# A nanobody against the helical face of FlaF

An arginine stood out on the helical face of our target, a positive charge beside a stretch of leucines and a tyrosine. The target was FlaF, a flagellar biosynthesis regulatory protein from Hyphomicrobiales, and the binder was a nanobody. Every structure and every effect on binding here came from computer modelling of the interface, not from measurement.

The target sequence, possibly one domain of the protein: MRSAAQAYKNVSRQTSSPRELEASLLLQAAARLQAVQENWDSDNGARAKLDDALLYNRKLWSVFVGDMADASHPMPRELRQNFLNIGLFVMNHTVTVMSNPQPERLGSLININREIAAGLLGRA

The starting nanobody: EVQLVESGGGLVQPGGSLRLSCAASDYTFSDYNMGWYRQAPGKGREFVAAIDDDGITSYADSVKGRFTISRDNSKNTVYLQMNSLRAEDTAVYYCAALDVDSDFKEYWGQGTQVTVSS

A model of the two together, with the target as the first chain:
Amino acid sequence: MRSAAQAYKNVSRQTSSPRELEASLLLQAAARLQAVQENWDSDNGARAKLDDALLYNRKLWSVFVGDMADASHPMPRELRQNFLNIGLFVMNHTVTVMSNPQPERLGSLININREIAAGLLGRA
Amino acid sequence: EVQLVESGGGLVQPGGSLRLSCAASDYTFSDYNMGWYRQAPGKGREFVAAIDDDGITSYADSVKGRFTISRDNSKNTVYLQMNSLRAEDTAVYYCAALDVDSDFKEYWGQGTQVTVSS
Repeated sequence: MRSAAQAYKNVSRQTSSPRELEASLLLQAAARLQAVQENWDSDNGARAKLDDALLYNRKLWSVFVGDMADASHPMPRELRQNFLNIGLFVMNHTVTVMSNPQPERLGSLININREIAAGLLGRA
Repeated sequence: EVQLVESGGGLVQPGGSLRLSCAASDYTFSDYNMGWYRQAPGKGREFVAAIDDDGITSYADSVKGRFTISRDNSKNTVYLQMNSLRAEDTAVYYCAALDVDSDFKEYWGQGTQVTVSS
């Protein structure tokens, strides 16, 4: 979990290209998750909002994983593998949170998205 | 196909304000994530602000507190209110729509020029 996020930071520094659209999508997904985390006890449809935010983030990461799984992708093989490992964690953790929701379990997803977005924008 | 038309750009003094609009042609506008991006001469396109179908917003650090994104689904329009403008905000501003259900397929407008002149 924490080591997956650290691996992505290292990959981002190596590529050094800003990826503004991808970063914006990661930040948006993190914002949706944070809104759920901050309003956890409000009881105004919180479970539906949690599921929507988790599925949004999973959908985004499935697109990223699909892109990185393509052997013709210009990113070096080791960097693609690190990206795929982070995506695998995101997919598995999403299932875990959906089956046993707790607000602190969103933290790793939020942090991963923000750290990767910062790396894509060249700010990490 | 979604067509996006930006308007509201222009010349403004530092510290001034502008409001950009982006009108969308598609009846499914309410399902899209909408965003603003900008490109200064000789630079890559930079993320500015986004608003999703639920109204959740996000901003680049460089514009937080100065810019506000909003949407009016009844008019198929997204807005960018830009306050406290600075010379570094000079760019062509592009509206983008992202179809989450089509793997975040992206649609772009033609852009509107914003010039902040000291």

Numbering ran sequentially along each chain, without an antibody scheme. The arginine was the target's Arg32, which faced the nanobody's CDR2 loop, while CDR3 lay across target Leu21, Leu25 and Tyr56. A script chose the mutations, and each mutant was built on and compared with the current lead, the best design so far.

## CDR3 and CDR2 against the helices

We began with F104Y, which was predicted to bind far worse. In CDR3, Phe104 had nestled among target Leu25, Tyr56, Lys59, Leu60 and Val63. The mutant could not be placed reliably, but the added hydroxyl may have been hard to accommodate in that largely nonpolar patch.

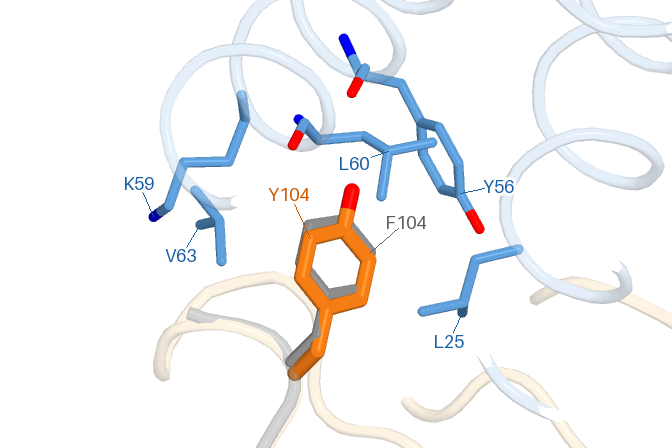
F104Y beside target Leu25, Tyr56, Lys59, Leu60 and Val63, with the old side chain gray, the new one orange and target residues blue. Throughout, dashed lines are the polar contacts of just the one model drawn; the description keeps to bonds found in a majority of the models.

With S58D in CDR2, computed binding went down sharply. Ser58 had hydrogen-bonded to target Gln28, and the mutant's position on the target was uncertain. Aspartate is larger, charged and unable to donate a hydrogen bond, any of which could have mattered.

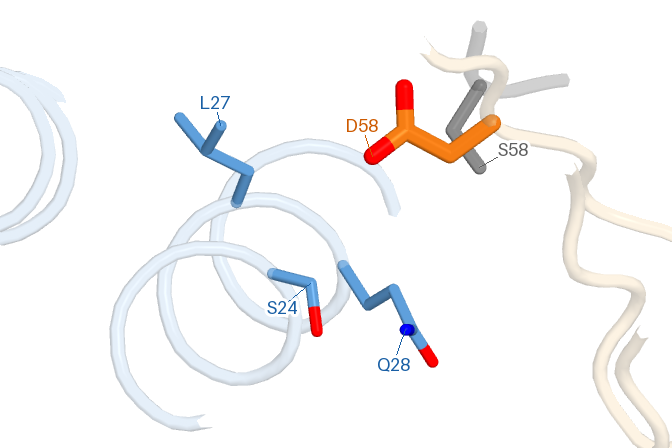
S58D near target Ser24, Leu27 and Gln28.

Pairing I56L with S58D was also computed to be very unfavorable, again without a dependable binding geometry. The binder's Ile56 had rested against target Ala31 and Arg32, with a backbone hydrogen bond to Gln28. Leucine did not rescue S58D, but its own effect remained unknown.

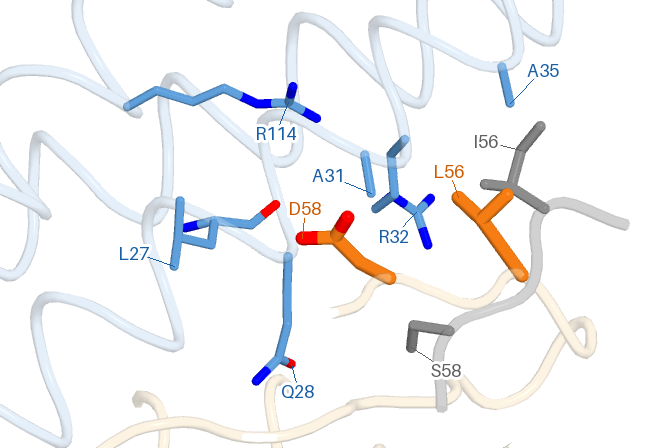
I56L and S58D with target Leu27, Gln28, Ala31, Arg32 and Ala35.

D103L in CDR3 was predicted to diminish binding greatly. Asp103 had leaned on target Val63, a seemingly natural partner for leucine, so that contact did not explain the result. No trustworthy arrangement emerged; perhaps the aspartate had helped shape the loop.

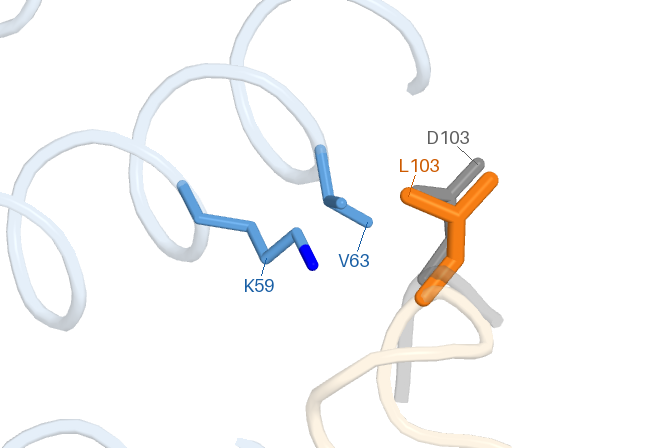
D103L beside target Lys59 and Val63.

## The leucine patch and the arginine flank

L98I was predicted to bind better and became the current lead. In CDR3, Leu98 had touched target Leu21 and Leu25, whereas isoleucine kept only Leu25. Added contact was therefore not the explanation, though a side chain branched near the backbone might have steadied the loop.

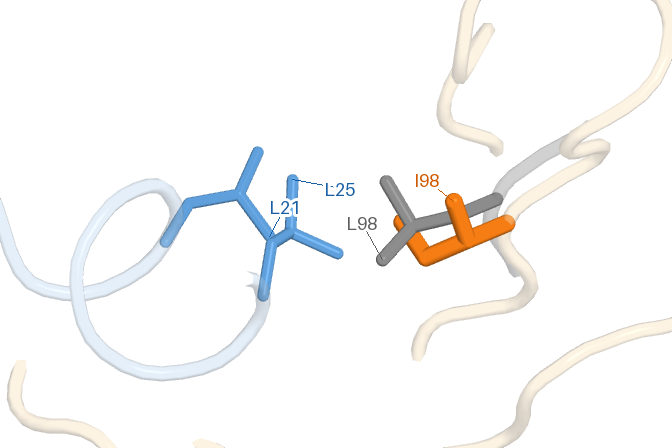
L98I with target Leu21 and Leu25.

Computed binding went up with D54T and E106S together, and both were carried forward. Position 54 in CDR2 only grazed target Arg32, before and after. In CDR3, Glu106 had lain against target Leu21, which serine merely brushed. Elsewhere, binder Arg45 gained contact with target Thr15, while binder Asn33 packed less against target Tyr56. Shedding charge near binder Asp52 or beside the target leucine could have helped, but neither mutation could be credited alone.

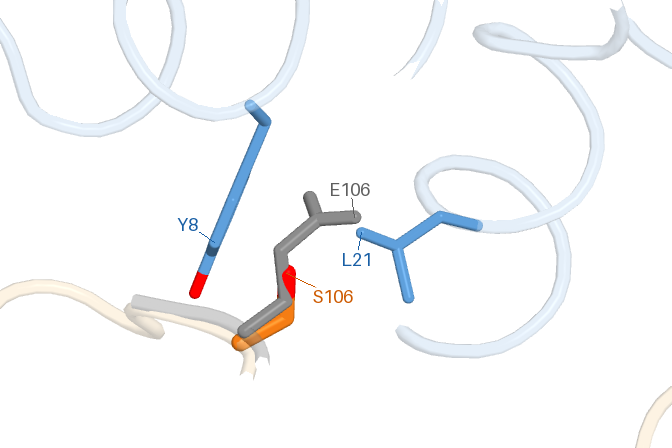
E106S near target Tyr8 and Leu21, with the old binder laid onto the new pose.

The combination of I56N and K105D was computed to be unfavorable. Asparagine kept the backbone hydrogen bond to target Gln28 and the contact with Arg32, but lost Ala31 and Ala35. In CDR3, Asp105 formed a salt bridge to target Arg2 where lysine had lacked a partner, while binder Asp61 lost its bridge to target Arg123. The new charge pair apparently did not offset the losses.

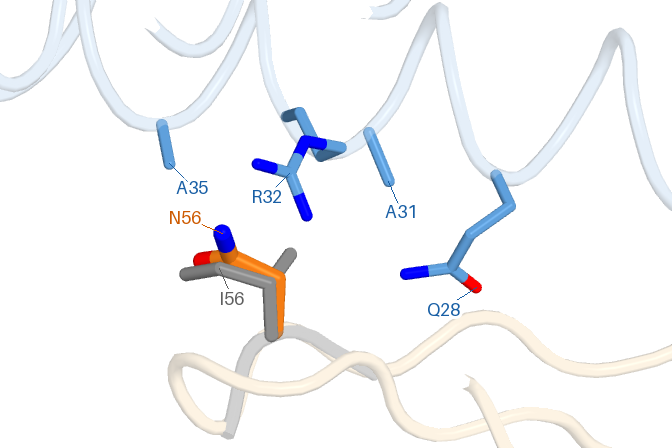
I56N with target Gln28, Ala31, Arg32 and Ala35.

I98N was predicted to bind worse. In the current lead, Ile98 only skimmed target Leu21 and Leu25, as did asparagine, but binder Arg45 lost target Thr15 and binder Phe47 lost target Leu27. A polar amide plausibly suited these leucine surroundings less well.

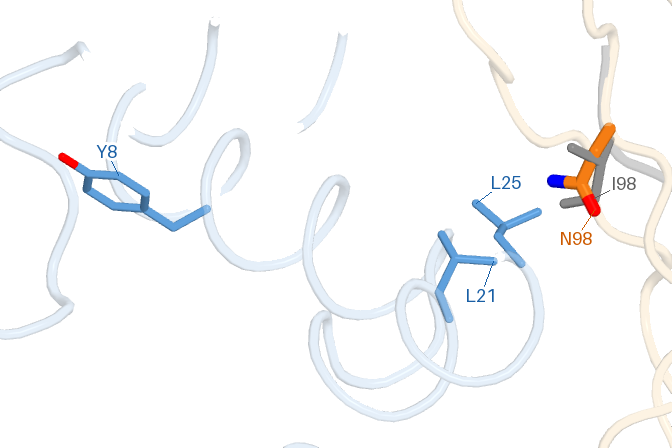
I98N near target Tyr8, Leu21 and Leu25.

V100M, also in CDR3, was predicted to diminish binding. Valine and methionine both sat against target Tyr56, so the contacts offered no explanation. The longer, more flexible chain found no additional partner.

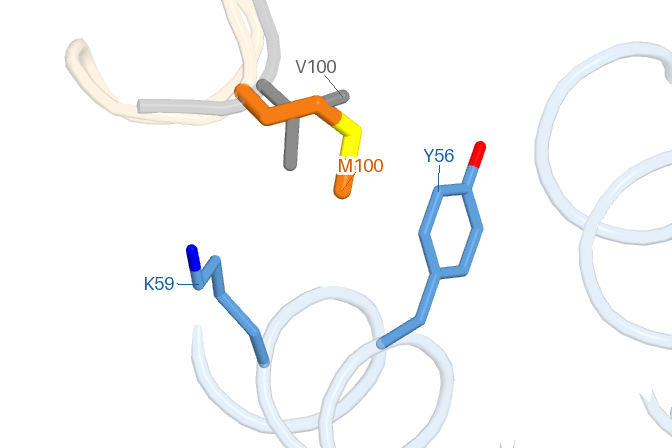
V100M beside target Tyr56 and Lys59.

When D53I came with T54A, computed binding went down. Binder Asp53 had formed a salt bridge with target Arg32, which Thr54 lightly touched, and neither replacement held a lasting contact. The binder's Arg45 and Asp61 also lost their target partners. Losing the charge pair at Arg32 was a likely cause, although it was not isolated.

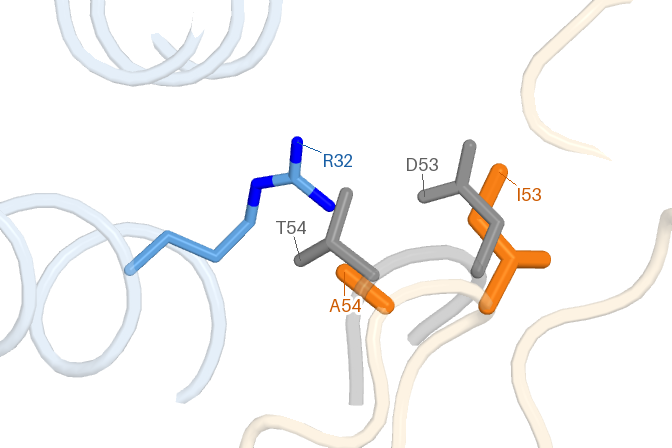
D53I and T54A near target Arg32.

S106N left predicted binding about the same, so serine stayed. Asparagine made fuller contact with target Leu21, suggesting that touching it more with a polar group brought little benefit.

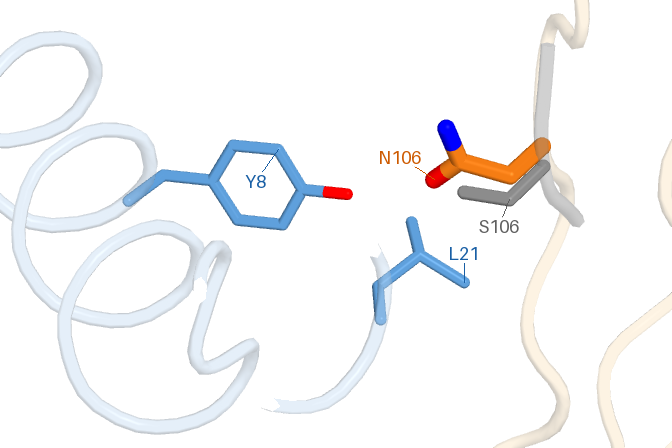
S106N with target Tyr8 and Leu21.

## Around the target's Gln28 and Tyr56

D52Y with T57N, both in CDR2, was predicted to bind far worse. Asp52 had hydrogen-bonded to target Gln28 and formed a salt bridge with Arg32, whereas Thr57 had only brushed Gln28 and Ala31. The mutant's placement was unreliable. Replacing a well-connected charge with a bulky ring was the likelier culprit, but the mutations were not separated.

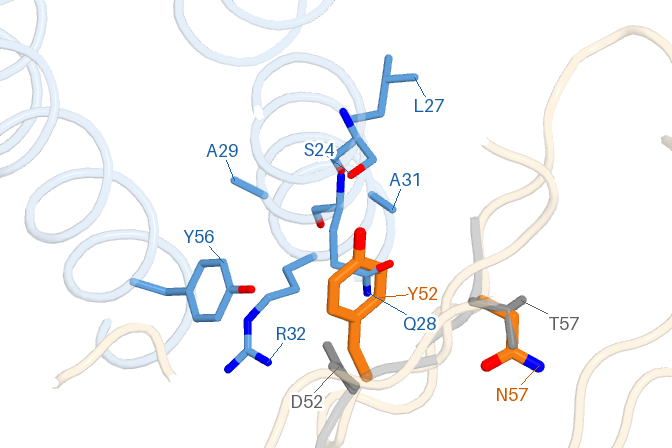
D52Y and T57N near target Gln28, Ala31 and Arg32, with the mutant laid onto the earlier design's pose.

N33Q in CDR1 was predicted to boost binding and gave us a new current lead. Asn33 had hydrogen-bonded to target Tyr56. Glutamine preserved that bond and also settled against Tyr56 and Gln28, although binder Arg45 lost target Thr15. The extra methylene probably let the same amide chemistry fill more of the interface.

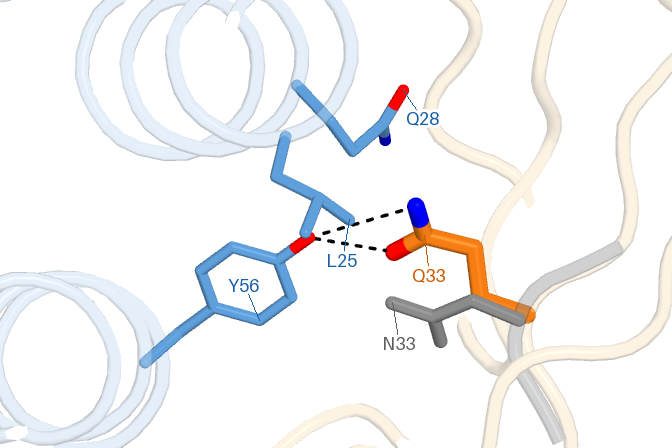
N33Q among target Leu25, Gln28 and Tyr56.

Computed binding was essentially unchanged by K105H, and lysine was retained. Neither side chain engaged the target consistently, which fitted the neutral result.

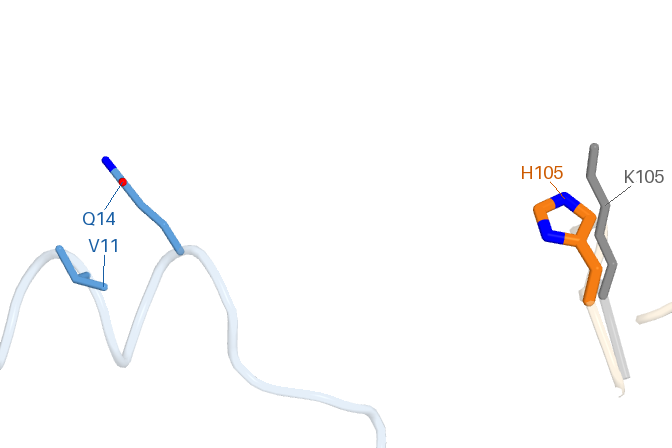
K105H near target Val11 and Gln14.

F104L was computed to be strongly unfavorable. Leucine kept target Leu25 and touched Val63, but gave up the phenylalanine's contacts with Tyr56, Lys59 and Leu60. Binder Asp103 also lost target Val63. Taken with F104Y, this suggested that the patch suited a ring that was both large and nonpolar.

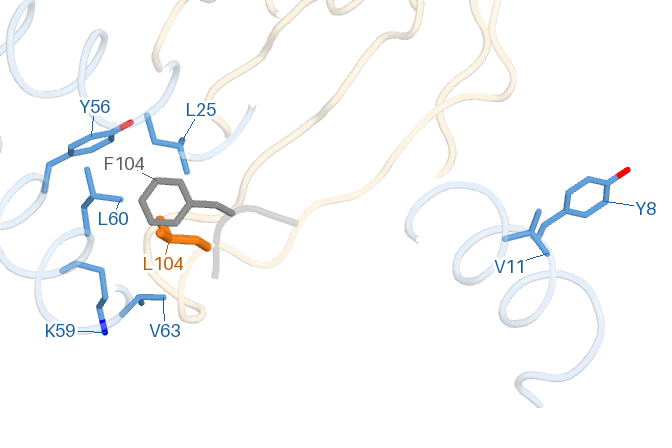
F104L among target Leu25, Tyr56, Lys59, Leu60 and Val63.

## What the FlaF surface asked for

The best design carried N33Q, D54T, L98I and E106S. It was predicted to bind far better than the starting nanobody, with a confidently modelled interface.

Its sequence: EVQLVESGGGLVQPGGSLRLSCAASDYTFSDYQMGWYRQAPGKGREFVAAIDDTGITSYADSVKGRFTISRDNSKNTVYLQMNSLRAEDTAVYYCAAIDVDSDFKSYWGQGTQVTVSS

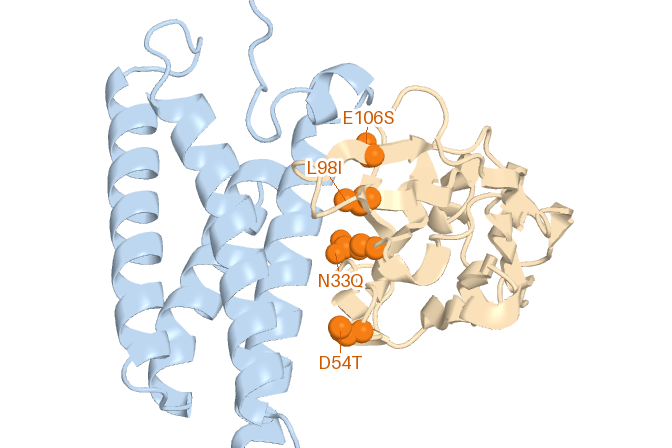
The whole final complex, with the target pale blue, the binder pale orange and the side chains that differ from the start as orange spheres.

The predictions favored a nonpolar CDR3 core on the binder: phenylalanine at 104, isoleucine at 98 beside target Leu25, and compact valine at 100 against target Tyr56. They favored glutamine at binder position 33 for that same tyrosine, and serine at 58 for target Gln28. Less directly, paired mutations supported keeping binder Asp52 and Asp53 opposite Arg32, Ile56 over Ala31, and neutral residues at 54 and 106.

The binder's Tyr37 and Phe47 around target Ser24, Asp61 opposite Arg123 and Asp101 opposite Lys59 also contributed contacts, but were never varied. Binder positions 105 and 106 tolerated conservative swaps. The predictions argued against tyrosine or leucine at 104, a polar amide at 98, methionine at 100, aspartate at 58 and leucine at 103, and against stripping the negative charges that paired with the target's Arg32.